# Design review: a nanobody against a Mur ligase family protein

The target is a Mur ligase family, glutamate ligase domain protein from Ecdysozoa.

Target sequence: MLAVAAVVQSLGLDLSKLPLALENFGVTKGRGSIHKAKYNGKCVHLIDDFYNANPASMKAAIRTLGTYSNRRKVALLGDMLELGNESVMFHTKLLDFIIECGTNKVYAVGKFMLELYRILPSNIKGTHFSDTNQPKSDLSNIVQNNDVILVKGSRGMEMNLIVQRFIVEY

Starting nanobody, numbered sequentially along the chain: QVQLQESGGGLVQAGGSLRLSCVASGRTISTDNVVWFRQAPGKERKFVAAIAGDGTFFAESVKGRFTISRDNAKNTVHLQMNSLKPEDTAVYYCHSYGSDSYPHYWGKGTQVTVSS

Computed backbone of the complex, before any changes:
Amino acid sequence: MLAVAAVVQSLGLDLSKLPLALENFGVTKGRGSIHKAKYNGKCVHLIDDFYNANPASMKAAIRTLGTYSNRRKVALLGDMLELGNESVMFHTKLLDFIIECGTNKVYAVGKFMLELYRILPSNIKGTHFSDTNQPKSDLSNIVQNNDVILVKGSRGMEMNLIVQRFIVEY
Amino acid sequence: QVQLQESGGGLVQAGGSLRLSCVASGRTISTDNVVWFRQAPGKERKFVAAIAGDGTFFAESVKGRFTISRDNAKNTVHLQMNSLKPEDTAVYYCHSYGSDSYPHYWGKGTQVTVSS
Repeated sequence: MLAVAAVVQSLGLDLSKLPLALENFGVTKGRGSIHKAKYNGKCVHLIDDFYNANPASMKAAIRTLGTYSNRRKVALLGDMLELGNESVMFHTKLLDFIIECGTNKVYAVGKFMLELYRILPSNIKGTHFSDTNQPKSDLSNIVQNNDVILVKGSRGMEMNLIVQRFIVEY
Repeated sequence: QVQLQESGGGLVQAGGSLRLSCVASGRTISTDNVVWFRQAPGKERKFVAAIAGDGTFFAESVKGRFTISRDNAKNTVHLQMNSLKPEDTAVYYCHSYGSDSYPHYWGKGTQVTVSS
């Protein structure tokens, strides 16, 4: 937060816009940025968080999803890359946060997320995908009207390609 | 209307046991995700245990001491709490929700107090 403000000011940019910019990056109140979106006539809310995915930011995003208690909560989670020898443990430990936050369905993308997928409760468990190609074509089976949908994973997982299938109101 | 009612709380000595029940009315919870939370005074509400699909799940602090089960004939979920410690003192809440549905339902809580 403060580092972003300092960069904005050093470039001579208008600081009166900074509160909105910070909200768009999801740095305030622990809520991620949320946008209205449409897919095949279904109206949803997207939390598209493409900041670097690590255990802390992933947990924060899942908690933000949990704050939308009046909607079905869907998480499309891609691998957190570059976590080293404990990668599997970092992915599987998300399970407690998924349950704590009342997540309705989890769709998992990538080889480390396969290990989380394997331990998900059967009625939270959606589908596992090796990459983003299959979920792009399966969105009609994933998305329901009035969903709040989290899409997050490391940049290398290309989770943005899923978001591109939506008409998003920024 | 849908209601969750917790019962079975009370005062117990360290090392003792209690069995909490969450009974639902107005909705069948046999296929719901049912989650127990607890909240100590001045602390955040914390996950304790869940029964979801065919699985049971536990916070690390209670593994091996607590178990969770369904009694679908009575539309009830039980939390069996053994080897209780003073740190387990809290209000315990039952939380229920379906895999593809809104809304989420909460009980009003039952107090558990573990004396040393």

Every structure and binding outcome here comes from prediction, not measurement.

## Round 1: positions 102 and 103

Two CDR3 substitutions come together: Y to P at position 102 and P to D at position 103. Y102 rests against target N70 and R71, while P103 has no lasting contact.

The variant is predicted to outperform the starting design and becomes the parent. P102 keeps both contacts, D103 grazes target N70, and binder S99 gains a hydrogen bond to the target's N123 backbone. The loop may settle more favorably, but neither substitution can take the credit alone.

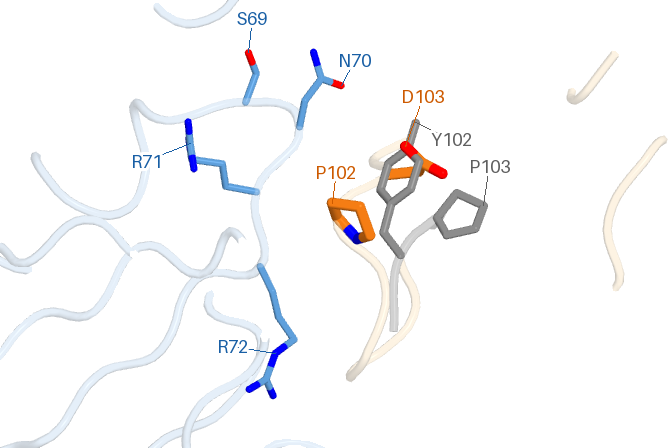
Y to P at position 102 and P to D at position 103 near target N70 and R71, with old side chains gray, new ones orange and target residues blue. Here and below, any dashes link polar atoms that lie close in one sampled model; the text goes by what most predictions agree on, which may be fewer bonds.

## Round 2: position 57

The substitution is F to Y at position 57, in CDR2, where F57 lies against target L95, I99 and P121.

Predicted binding goes up, and Y57 is carried forward. It touches the same hydrophobic patch, while binder S99 loses its bond to the target's N123 backbone. These contacts do not explain why the added hydroxyl helps.

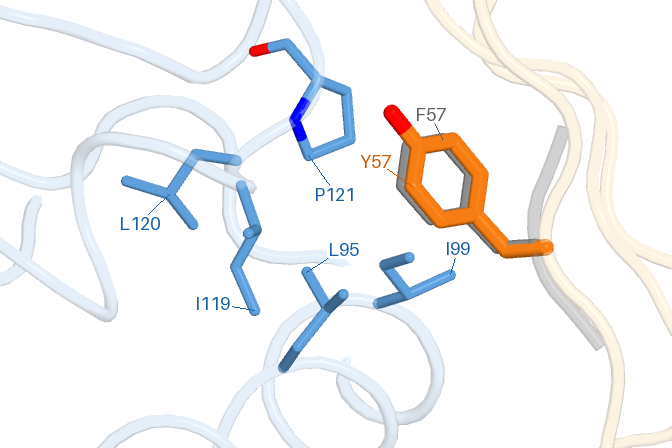
F to Y at position 57, with target L95, I99 and P121.

## Round 3: position 104

CDR3 changes from H to D at position 104. The histidine sits against target G102.

Carrying D104, the binder is expected to attach far less firmly, so the parent stays. No reliable bound arrangement emerges. A flat ring may suit the exposed backbone at a glycine better than a short, charged side chain that is costly to shield from water.

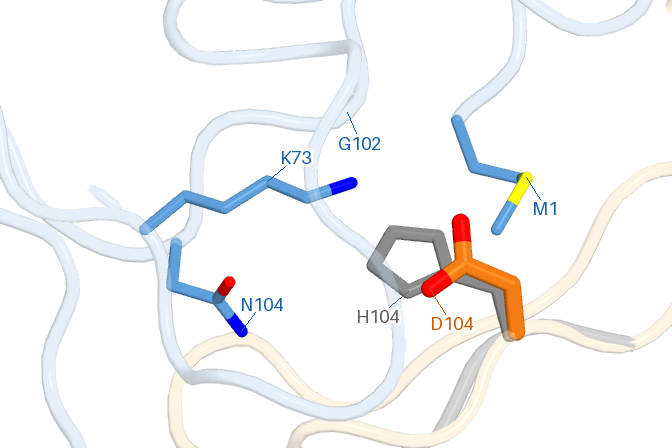
H to D at position 104, overlaid on the parent's pose near target K73 and G102.

## Round 4: position 100

The substitution is D to K at position 100, in CDR3. D100 forms a salt bridge with target R72.

With K100 in place, the binder falls far below the parent in predicted binding, and D100 stays. The lysine only brushes R72, and the backbone of binder S99 loses its hydrogen bond to target N104. Reversing the charge probably turns attraction into repulsion beside target R72 and K105.

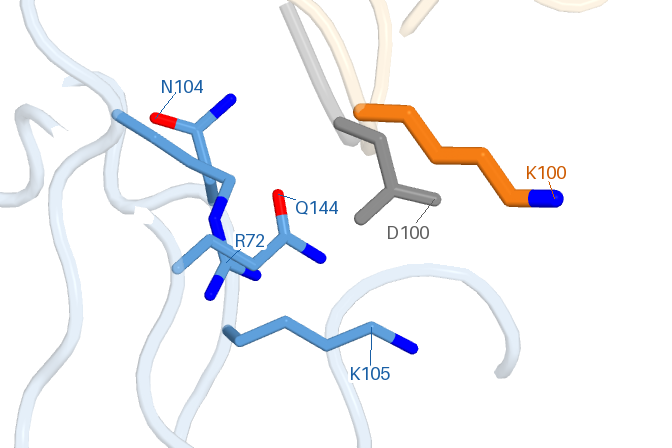
D to K at position 100, with target R72, N104 and K105.

## Round 5: position 102

CDR3 changes from P to R at position 102, where the proline meets target N70 and R71.

The parent remains the better predicted binder. R102 keeps both contacts and adds a main-chain hydrogen bond with R71, and binder S99 regains its bond to the target's N123 backbone. Added bonds cannot explain a decline; proline's rigidity may matter, or arginine may be unwelcome near target R71 and R72.

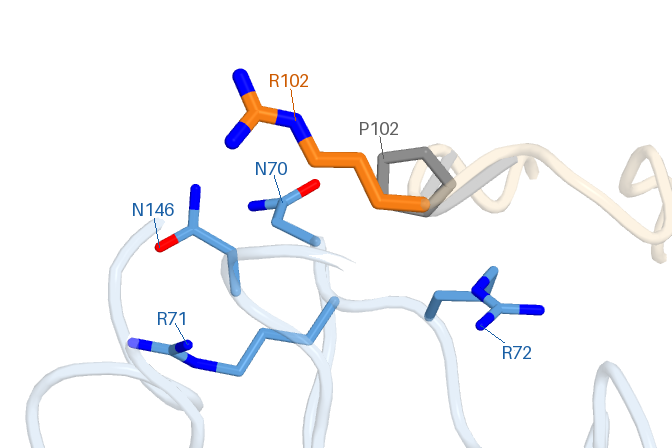
P to R at position 102, with target N70, R71 and R72.

## Round 6: position 97

The substitution is Y to R at position 97, in CDR3. Y97 lies across target G102, T103 and N104 and hydrogen bonds to the T103 backbone.

Computed binding drops sharply, and Y97 is retained. The variant cannot be placed on the target with confidence. A flexible, charged chain probably cannot reproduce the ring's fit against this loop.

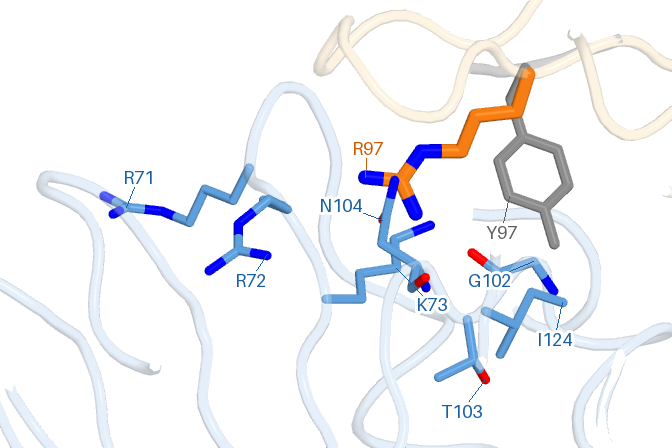
Y to R at position 97, overlaid on the parent's pose near target G102, T103 and N104.

## Round 7: position 52

CDR2 changes from A to Y at position 52. The small alanine touches only target P121.

Carrying Y52, the binder is predicted to attach more firmly and becomes the parent. The ring reaches target I99, P121 and I124, probably covering hydrophobic surface that alanine cannot reach.

The binder also shifts on the target. Its E44 gains a salt bridge with target R63, its F47 backbone bonds to target E100, and its S99 bonds to the target's N123 backbone. Binder D100 loses its salt bridge with target R72.

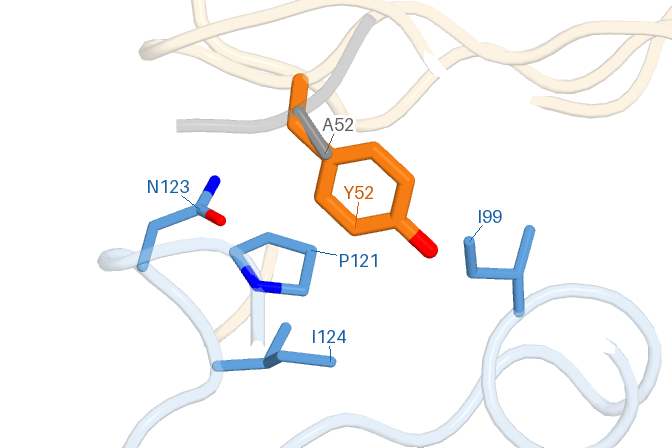
A to Y at position 52, with target I99, P121 and I124.

## Round 8: position 57

The substitution is Y to F at position 57, restoring the original CDR2 residue. Y57 contacts target L95, I99 and P121.

With F57 in place, the binder is predicted to underperform the parent, so Y57 stays. Phenylalanine meets the same residues, but the salt bridge from binder E44 to target R63 disappears. The preference for tyrosine thus holds in the shifted pose, although no direct contact accounts for it.

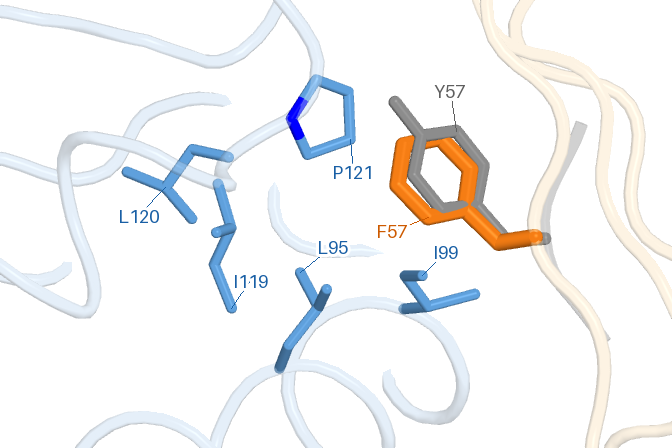
Y to F at position 57, with target L95, I99 and P121.

## Round 9: position 99

CDR3 changes from S to D at position 99. S99 nestles against target N123 and hydrogen bonds to its side chain and backbone, while its own backbone bonds to target N104.

The parent is the better binder in the prediction and is kept. D99 retains contact and a hydrogen bond with N123 but loses both bonds involving backbone, even as binder D100 recovers its salt bridge with target R72. Serine's small hydroxyl, which can donate a hydrogen bond, likely fits this network better than a carboxylate.

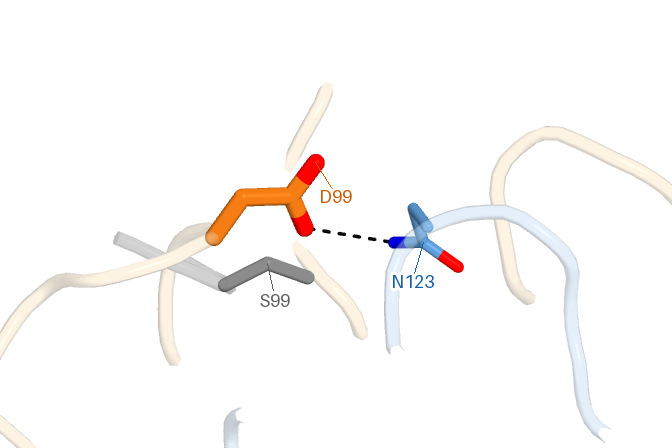
S to D at position 99 beside target N123, with the parent overlaid on the new pose.

## Round 10: position 100

The substitution is D to L at position 100. In this parent, the CDR3 aspartate only skims target R72, N104 and K105.

Modelled binding goes down, and D100 remains. Leucine makes just a glancing contact with N104. Together with round 4, this suggests that a negative charge helps near this basic patch even without a steady salt bridge.

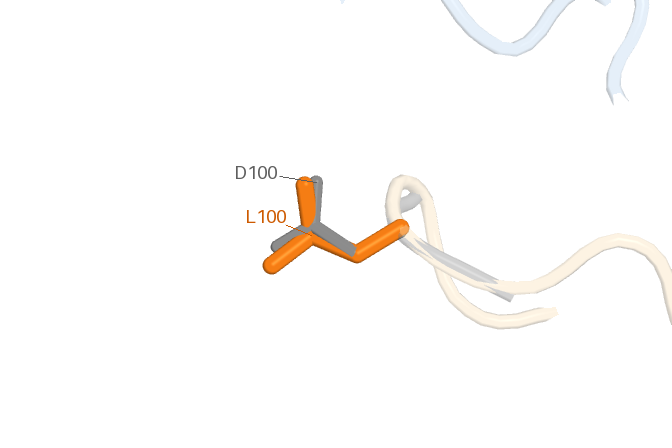
D to L at position 100, with the parent overlaid on the new pose and no target residue close enough to draw.

## Round 11: position 104

CDR3 changes from H to M at position 104. H104 now leans on target K73 as well as G102.

Carrying M104, the binder is expected to hold far less firmly, and the parent stands. The pose moves, bringing methionine against target R71 and R72. Binder N33 gains contacts with target N123, and binder P102 with target Q144, but binder V35, F37 and E44 lose target I99, E100 and R63, respectively. Histidine may help seat the whole binding face.

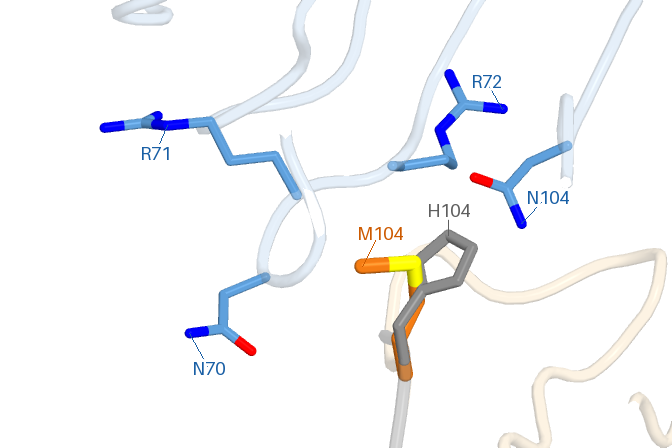
H to M at position 104 near target R71 and R72, with the parent overlaid on the new pose.

## Round 12: position 57

The substitution is Y to M at position 57, replacing the CDR2 ring that covers target L95, I99 and P121.

With M57 in place, the binder is predicted to trail the parent by a wide margin, so Y57 stays. Methionine reaches the same residues, and binder D100 regains its salt bridge with target R72. The contacts leave the loss unexplained, though the patch may prefer a rigid aromatic face to a flexible chain.

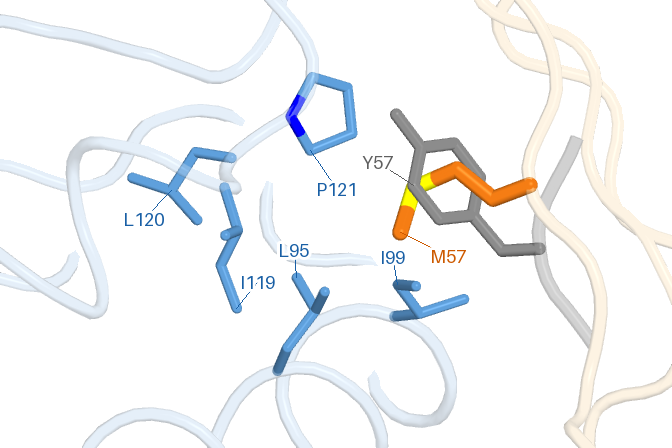
Y to M at position 57, with target L95, I99 and P121.

## Round 13: position 33

CDR1 changes from N to Y at position 33. N33 hydrogen bonds to target N123.

The parent is by far the better predicted binder and is retained. The variant's placement is too uncertain to assign contacts. Tyrosine probably sacrifices the amide's hydrogen bond and crowds a site suited to a smaller residue.

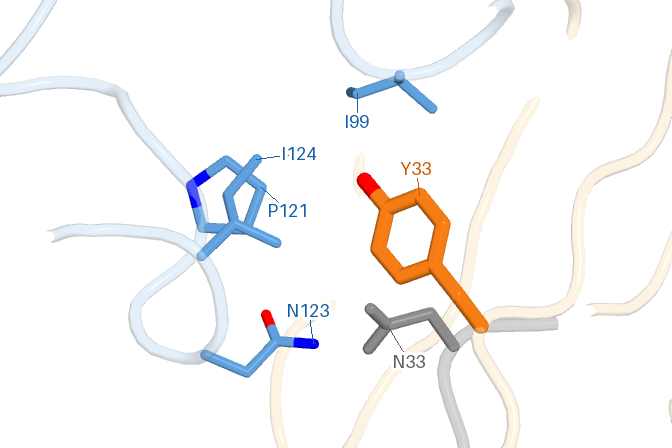
N to Y at position 33, with target P121, N123 and I124.

## Round 14: position 97

The substitution is Y to L at position 97, where the CDR3 tyrosine spans target G102 to N104 and bonds to the T103 backbone.

Predicted binding falls, and Y97 stays. Leucine touches only G102. Binder E44, F47 and S99 lose their bonds to target R63, E100 and N104, respectively, while binder D100 pairs with target R72 and binder H104 meets target S69. Leucine seems to supply part of the ring's bulk, without its reach or hydrogen bond.

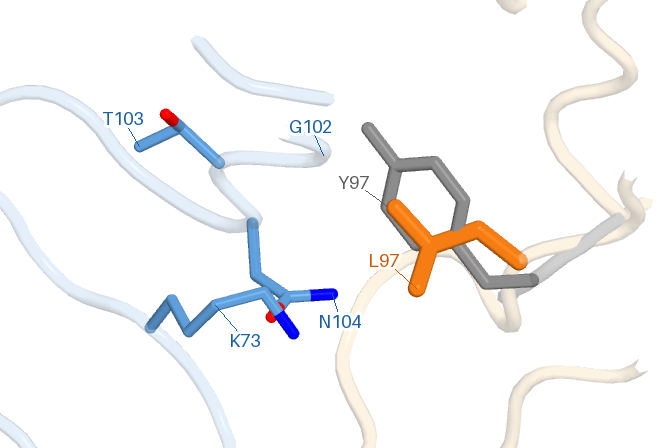
Y to L at position 97, with target G102, T103 and N104.

## Round 15: position 97

CDR3 changes from Y to S at position 97, keeping a hydroxyl but removing the ring that lies on target G102, T103 and N104.

Carrying S97, the binder is predicted to attach much less firmly, and the parent is unchanged. Serine makes no persistent contact. Binder H104 gains a hydrogen bond to target K73, but binder F47 and S99 lose theirs to target E100 and N123. The hydroxyl apparently needs the ring's length to reach the target.

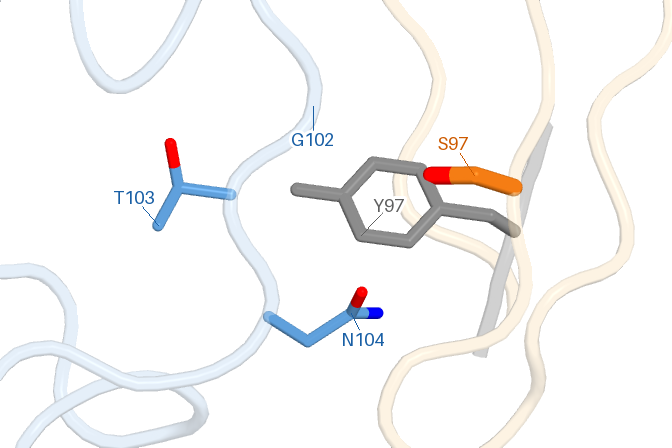
Y to S at position 97, with target G102, T103 and N104.

## Round 16: positions 52 and 97

This round pairs Y to A at position 52 with Y to W at position 97. In CDR2, Y52 covers target I99, P121 and I124; in CDR3, Y97 covers target G102 to N104.

With both in place, the binder underperforms the parent in the prediction, and neither is kept. A52 touches only P121, while W97 meets target I99 and G102 and preserves the T103 backbone bond. Among other changes, binder V35 and F47 lose target I99, and the salt bridge to target R63 gives way to the one with R72. Round 7 suggests that losing Y52 contributes, so tryptophan's own effect is unresolved.

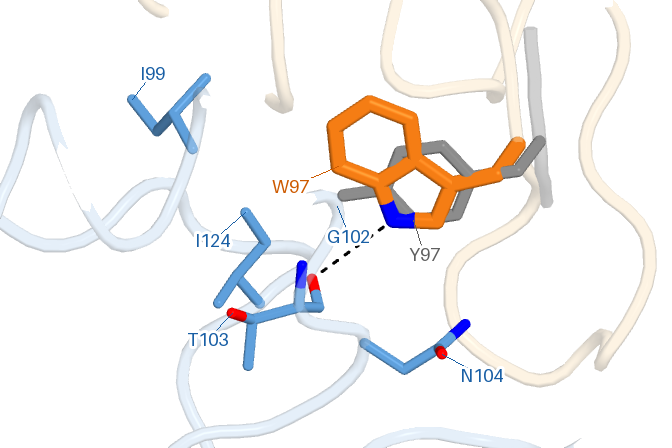
Y to W at position 97, with target I99, G102 and T103.

## Round 17: positions 33 and 97

This round pairs N to S at position 33, in CDR1, with Y to P at position 97, in CDR3. N33 bonds to target N123, and Y97 lies along target G102 to N104.

The parent remains much the better predicted binder, and the variant has no dependable pose. Serine may be too short to reach N123, and proline removes the aromatic ring and may distort CDR3. The two effects cannot be separated.

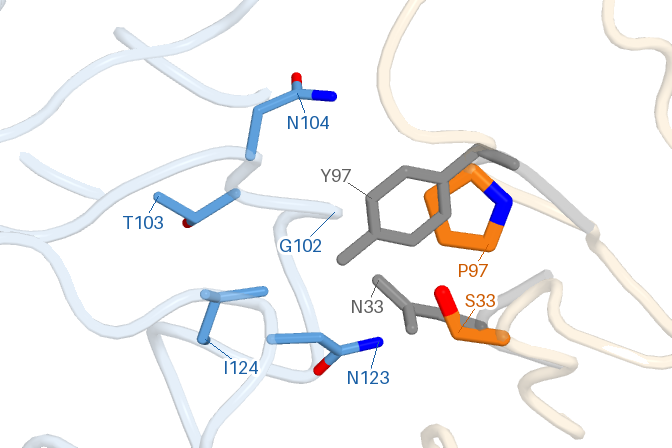
N to S at position 33 and Y to P at position 97, overlaid on the parent's pose near target T103, N104 and N123.

## The resulting design

The best design overall comes from round 7. It differs from the start by Y52, Y57, P102 and D103, has a confidently modelled interface, and is predicted to bind far better.

Final sequence: QVQLQESGGGLVQAGGSLRLSCVASGRTISTDNVVWFRQAPGKERKFVAAIYGDGTYFAESVKGRFTISRDNAKNTVHLQMNSLKPEDTAVYYCHSYGSDSPDHYWGKGTQVTVSS

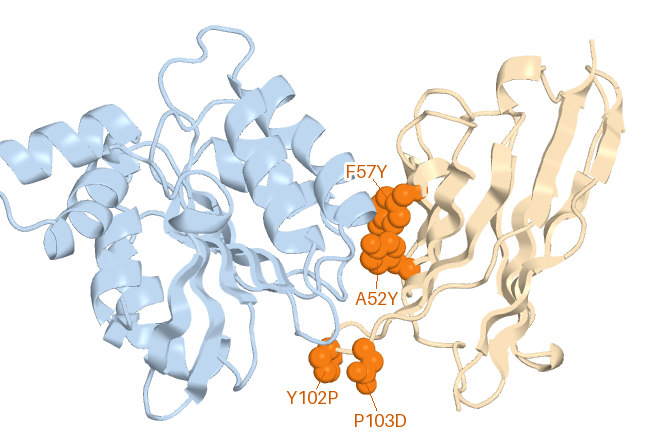
The whole final complex, with the target pale blue, the binder pale orange and the side chains that differ from the start as orange spheres.

## What this target wants

The predictions favor aromatic CDR2 residues over the target's hydrophobic patch of L95, I99, P121 and I124. Tyrosine beats alanine at binder position 52, and at 57 it beats phenylalanine and, by much more, methionine. Binder V35, F37 and F47 extend this face over target I99 and E100, and binder E44 pairs with target R63, though none of these four is tested by substitution.

Along the target's G102 to N104 loop, the favored binder residues are Y97, offering a ring and a hydrogen bond, and H104. Target N123 is best served by the compact, neutral, polar N33 and S99. Beside the target's basic R71, R72 and K105, the predictions prefer an acidic D100 and a proline at 102, tested only alongside D103.

The substitutions to avoid are positive charge at binder positions 97, 100 and 102, aspartate at 99 or 104, leucine at 100, a bulky ring at 33, and loss of the ring at 52, 57, 97 or 104. An extra hydrogen bond or salt bridge is a poor guide on its own, since several variants gain one while predicted binding falls.